Engineer: The target is sporulation protein YabP from Eubacteriales, or possibly one domain of it: MGFLEKLIRKKAPNGATAKRSRAMELHGQAIKYVTERVDENDNVVGRGGSISVRNGELLLFSSDKILLRADIASLDASYLLSGDGVVLTAPNLEEEGKERRYVAYFVYYRK

The starting design is an 88-residue minibinder: MKRYRITVEKSTAEDAEEVGRLLLAGDAEALADYAVENDGFDPDLPISVDVEASDDGLRGRARIIQIDEDSDEPKQLVVDYRLEEVAQ

Where do they meet?

Analyst: The binder's second strand pairs with the target backbone at L81 and S82, while binder D50 and E52 form salt bridges with target R37. Hydrophobic binder residues meet the target helix around F3, L4 and L7, and a binder loop spanning I67 to P74 lies against target Y33, V44 and R47. All structures and outcomes here come from computational prediction, not measurement. Each trial is compared with the parent sequence, the best design up to that point.

Engineer: What happens with E to R at position 69, together with Y to N at position 81?

Analyst: The pair ranks far worse. In the parent sequence, the loop backbone at E69 hydrogen-bonds to target R47, and strand residue Y81 packs against target L4. The variant has no reliable placement. Repulsion from R47 or lost hydrophobic contact could be responsible, but the swaps cannot be separated.

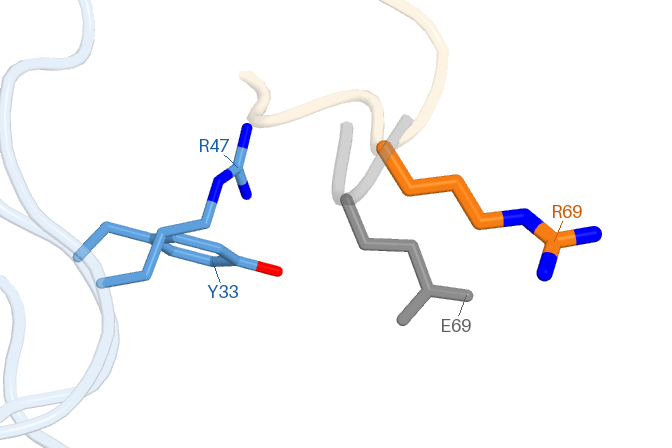
E to R at position 69 near target Y33 and R47, overlaid on the earlier pose, with the old side chain gray, the new one orange and target residues blue. The close-ups each come from a single predicted structure, whose polar contacts are dashed; only those that persist from model to model count as bonds in the text.

Engineer: And L to K at position 31?

Analyst: That is predicted to be very damaging. L31, in the binder's second helix, only grazes target F3, and with lysine the docking becomes uncertain. So light a contact explains little; a charge here may disturb the binder's own packing.

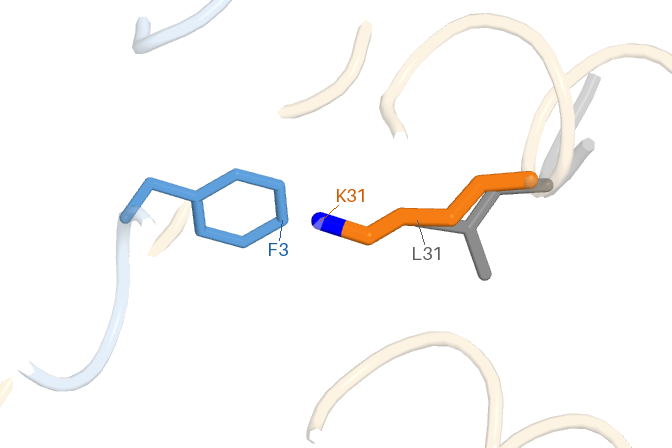
L to K at position 31 near target F3, overlaid on the earlier pose.

Engineer: How about D to H at position 50?

Analyst: It is predicted to bind much worse. D50, on the pairing strand, forms a salt bridge with target R37 and rests against target L80. Histidine yields no dependable pose, which suggests that the negative charge is an important anchor.

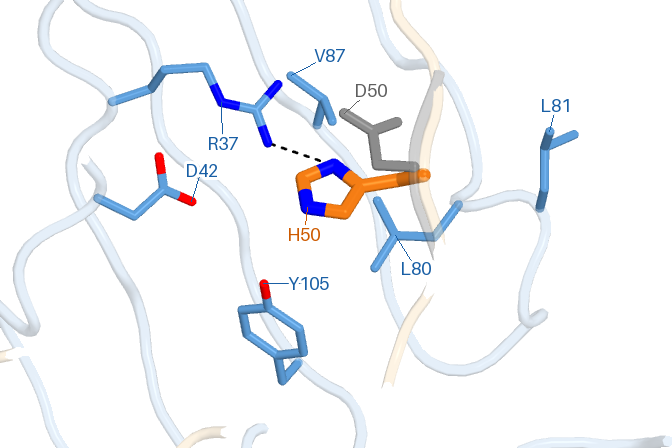
D to H at position 50, among target R37, D42, L80, L81, V87 and Y105.

Engineer: What about I to E at position 65?

Analyst: It ranks far below the parent sequence. I65, on the third strand, lightly touches target R37, D42 and Y105, while the glutamate variant cannot be placed with confidence. Partly burying an acid near D42 may be costly.

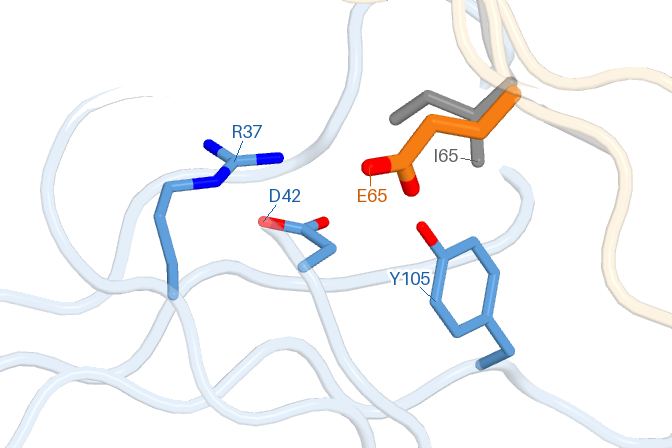
I to E at position 65 near target R37, D42 and Y105, overlaid on the earlier pose.

Engineer: Take R to Y at position 61 with P to E at position 74.

Analyst: Together they are predicted to do heavy damage. Strand residue R61 lies against target E40, and loop residue P74 against target D42 and V44. No convincing complex remains. Removing a positive charge and adding a negative one plausibly suits this acidic patch poorly, though neither swap can be blamed individually.

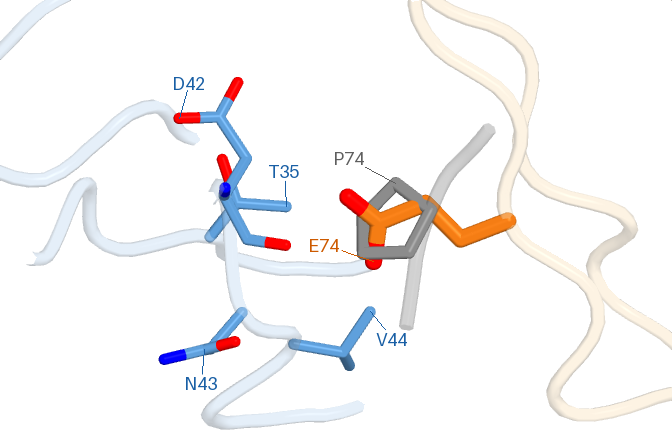
P to E at position 74, beside target T35, D42, N43 and V44.

Engineer: What comes of E to S at position 14 plus E to K at position 73?

Analyst: This ranks better and becomes the parent sequence. Loop position 14 has no stable target contact either way. Binder E73 brushes target N43, whereas lysine brushes N41 and D42 as well. Binder R61 gains a salt bridge with target E40, Q76 hydrogen-bonds to that residue's backbone, and A28 meets target L81, although L23 and V51 lose some hydrophobic contacts. Less negative charge near the acidic patch may help, but the credit belongs to the pair.

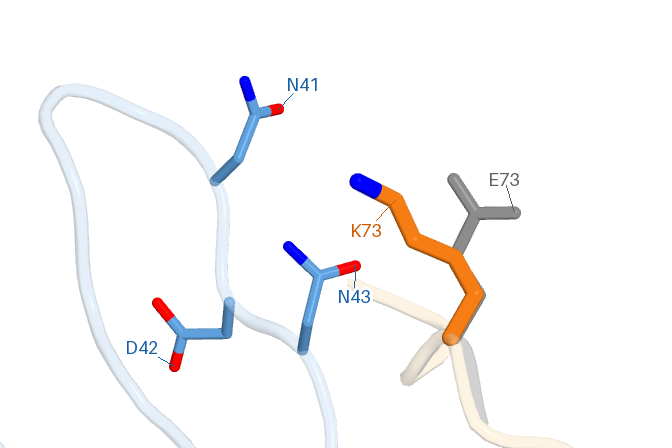
E to K at position 73, beside target N41, D42 and N43.

Engineer: Now E to D at position 69?

Analyst: It is predicted to be tolerated, without gain, so E69 stays. Aspartate keeps the backbone hydrogen bond to target R47 and adds a hydrogen bond to target Y33. Either acid appears to fit.

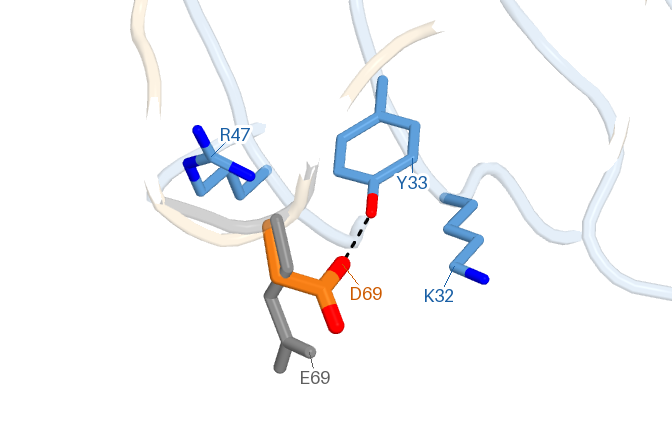
E to D at position 69, near target K32, Y33 and R47.

Engineer: And S to D at position 71?

Analyst: The ranking hardly moves, and the parent sequence stands. Both residues bond to target R47 through the loop backbone, which probably makes the side chain less important.

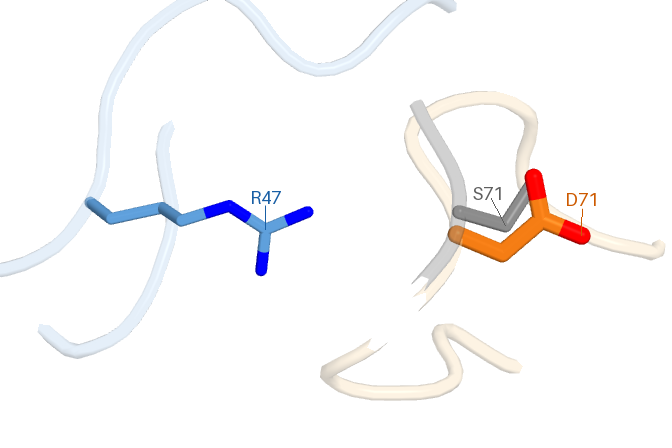
S to D at position 71, near target R47.

Engineer: What does I to W at position 67 do?

Analyst: It is predicted to bind far worse. In the loop, I67 packs against target Y33 and Y105. Tryptophan also reaches target T35, D42 and V44, but binder P74 loses target V44 and binder Q76 loses its bond to target E40. The large ring seems to crowd its neighbours out of position.

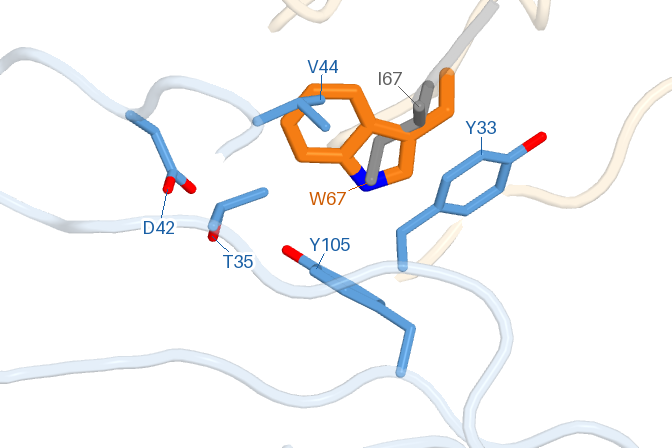
I to W at position 67, among target Y33, T35, D42, V44 and Y105.

Engineer: How does Q to R at position 76 fare?

Analyst: It ranks worse. On the fourth strand, arginine keeps glutamine's hydrogen bond to the target E40 backbone and adds packing and a salt bridge with target D42, which binder R63 also engages. These contacts do not explain the decline, though crowding positive charges together might.

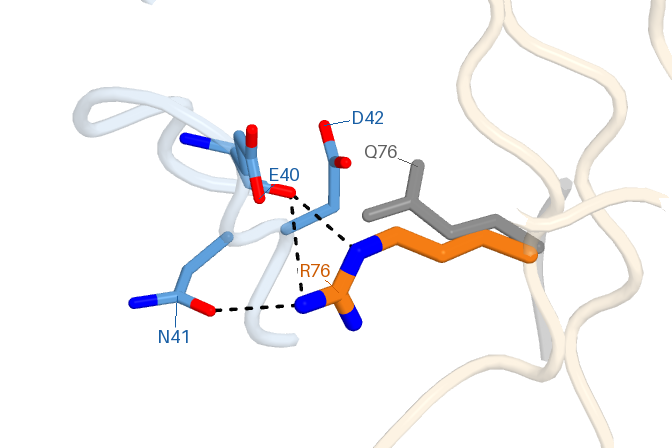
Q to R at position 76, beside target E40, N41 and D42.

Engineer: What about A to G at position 28?

Analyst: Predicted binding is about the same, so alanine remains. A28, in the second helix, packs against target L81 and S82, while glycine merely skims target F3. Binder L23 and L31 pick up contact with F3, and this rearrangement may compensate.

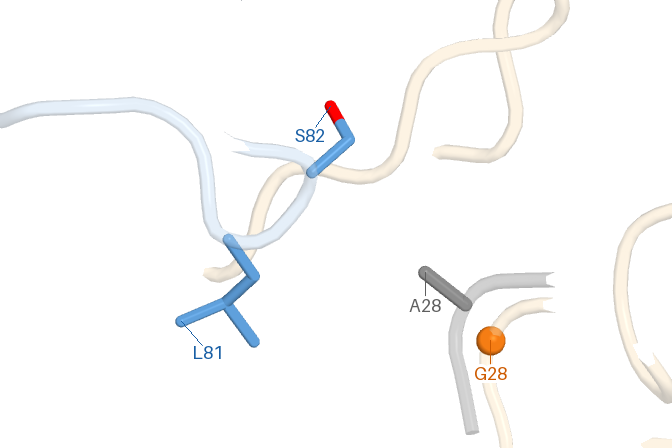
A to G at position 28, near target L81 and S82.

Engineer: And Y to L at position 81?

Analyst: That is predicted to be neutral and is not carried forward. Leucine loses tyrosine's contact with target L4, but binder A53 reaches L4 and binder L24 reaches target F3. This hydrophobic surface seems able to repack.

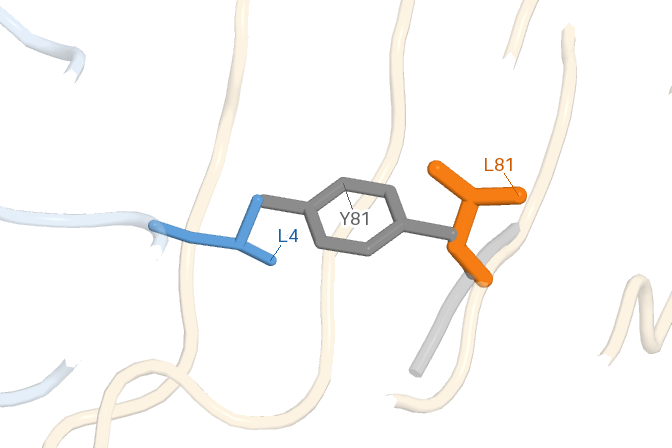
Y to L at position 81, near target L4.

Engineer: What follows from D to Q at position 55?

Analyst: It ranks level with the parent sequence, which is retained. Neither residue holds a steady target contact from this loop, consistent with the lack of effect.

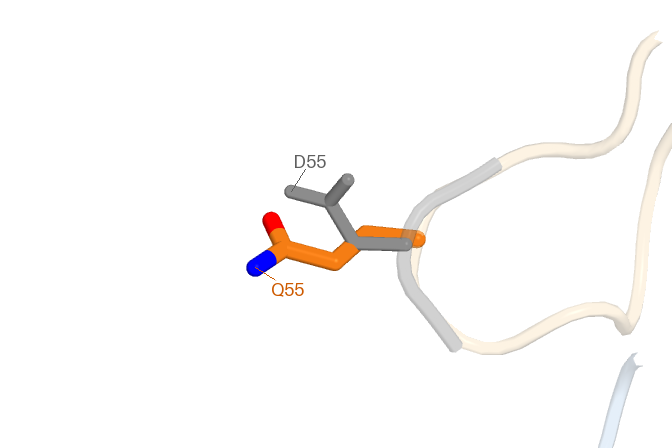
D to Q at position 55, with no target residue close enough to draw.

Engineer: How about S to P at position 48?

Analyst: Proline is predicted to be damaging. S48, on the pairing strand, hydrogen-bonds to target D84 and packs against target Y105. Proline touches both but cannot donate a hydrogen bond, a likely reason for the drop. Binder R63 and Q76 also lose their bonds to the target backbone at D39 and E40.

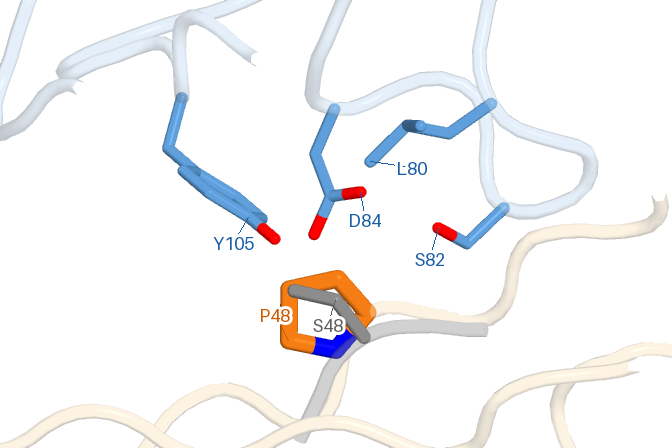
S to P at position 48, among target L80, S82, D84 and Y105.

Engineer: What happens with Q to M at position 76?

Analyst: It is predicted to bind better and becomes the parent sequence. Methionine trades the hydrogen bond to the target E40 backbone for packing against target D42, and binder D80 no longer sits near the like charge of E40. Since arginine also reaches D42 yet ranks worse, the benefit may come from packing there without a charge.

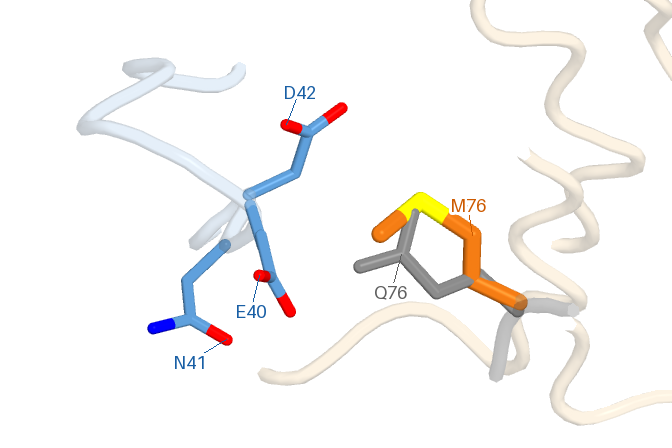
Q to M at position 76, beside target E40, N41 and D42.

Engineer: And E to R at position 29?

Analyst: The charge reversal is predicted to be tolerated but brings no gain, so it is dropped. This helix position makes no lasting target contact with either residue.

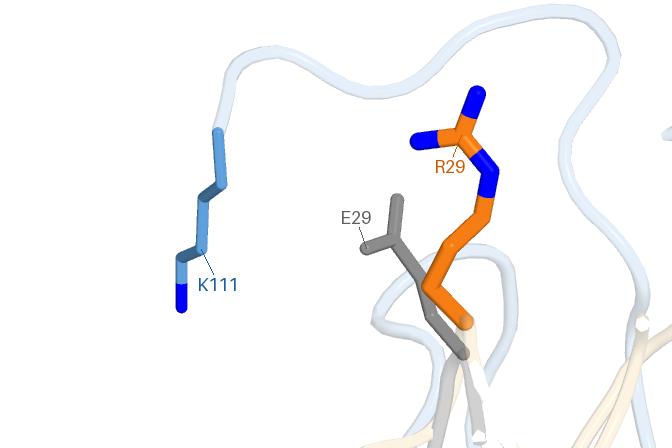
E to R at position 29, with target K111 nearby.

Engineer: What about M to V at position 76?

Analyst: Valine ranks worse. It loses methionine's packing against target D42 and finds no steady replacement. Hydrophobicity alone seems insufficient here without the length to reach the target.

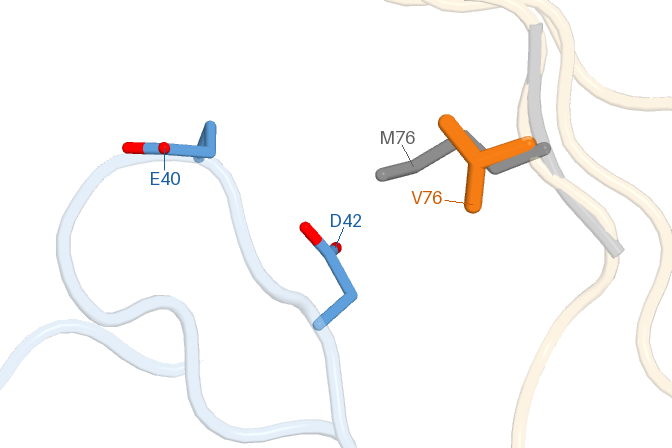
M to V at position 76, near target E40 and D42.

Engineer: How does D to T at position 56 turn out?

Analyst: It is predicted to be advantageous, giving a new parent sequence. In this loop, aspartate grazes target I8, while threonine has no steady contact. Binder G26 gains a backbone hydrogen bond to target K6, binder Y4 shifts from target I8 to L4, and binder V51 from target L4 to L81. Binder E52 loses its bridge to target R37. Any benefit looks indirect, and the contacts do not settle its cause.

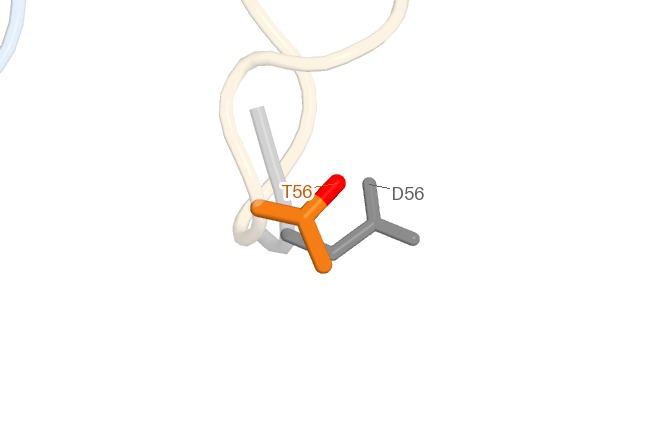
D to T at position 56, with no target residue close enough to draw.

Engineer: And S to K at position 54 with D to S at position 72?

Analyst: The combination is predicted to bind worse. Both sit in loops. Lysine loses serine's faint contact with target K11. At position 72, serine keeps the backbone pairing with target V44 but gives up aspartate's packing there and its salt bridge with target R47. The bond from binder G26 to target K6 also disappears. The lost salt bridge is a plausible cause, though neither swap is isolated.

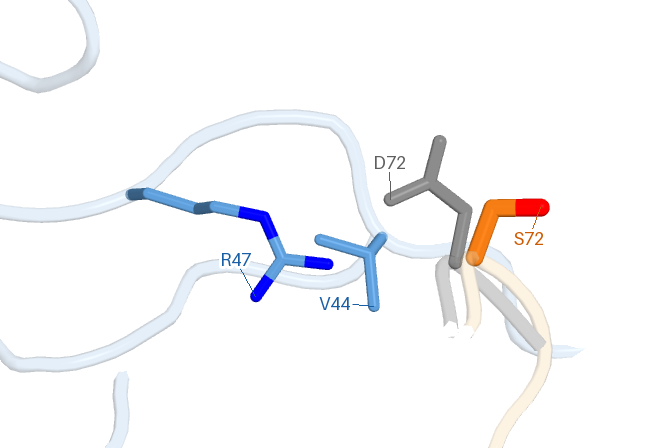
D to S at position 72, beside target V44 and R47.

Engineer: Which design comes out best overall?

Analyst: The one carrying E to S at position 14, D to T at position 56, E to K at position 73 and Q to M at position 76. It ranks far better than the start, with a confidently predicted interface: MKRYRITVEKSTASDAEEVGRLLLAGDAEALADYAVENDGFDPDLPISVDVEASDTGLRGRARIIQIDEDSDKPKMLVVDYRLEEVAQ

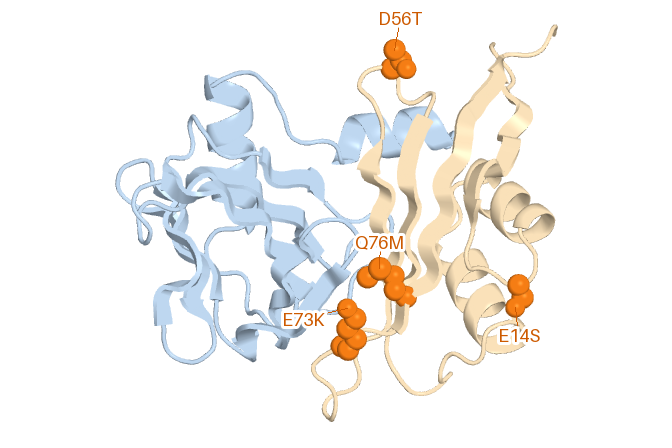
The whole final complex, with the target pale blue, the binder pale orange and side chains that differ from the start as orange spheres.

Engineer: What does this target want from a binder?

Analyst: The predictions favor a strand that pairs through V49 with target L81 and S82, flanked by a hydrogen-bond donor at position 48 for target D84 and an acid at position 50 for target R37. Hydrophobic binder residues, including Y4, L23, V51 and L83, cover the target helix, with some freedom to repack.

They also favor a compact hydrophobic residue at position 67 against target Y33 and Y105, and a long, uncharged one at position 76 against target D42. On evidence from paired swaps only, keep D72 for target R47, and R61, K73 and P74 around the acidic patch.

Avoid lysine at binder position 31, proline at 48, histidine at 50, glutamate at 65, tryptophan at 67, and arginine or valine at 76. Added contacts alone, even salt bridges, do not ensure better predicted binding.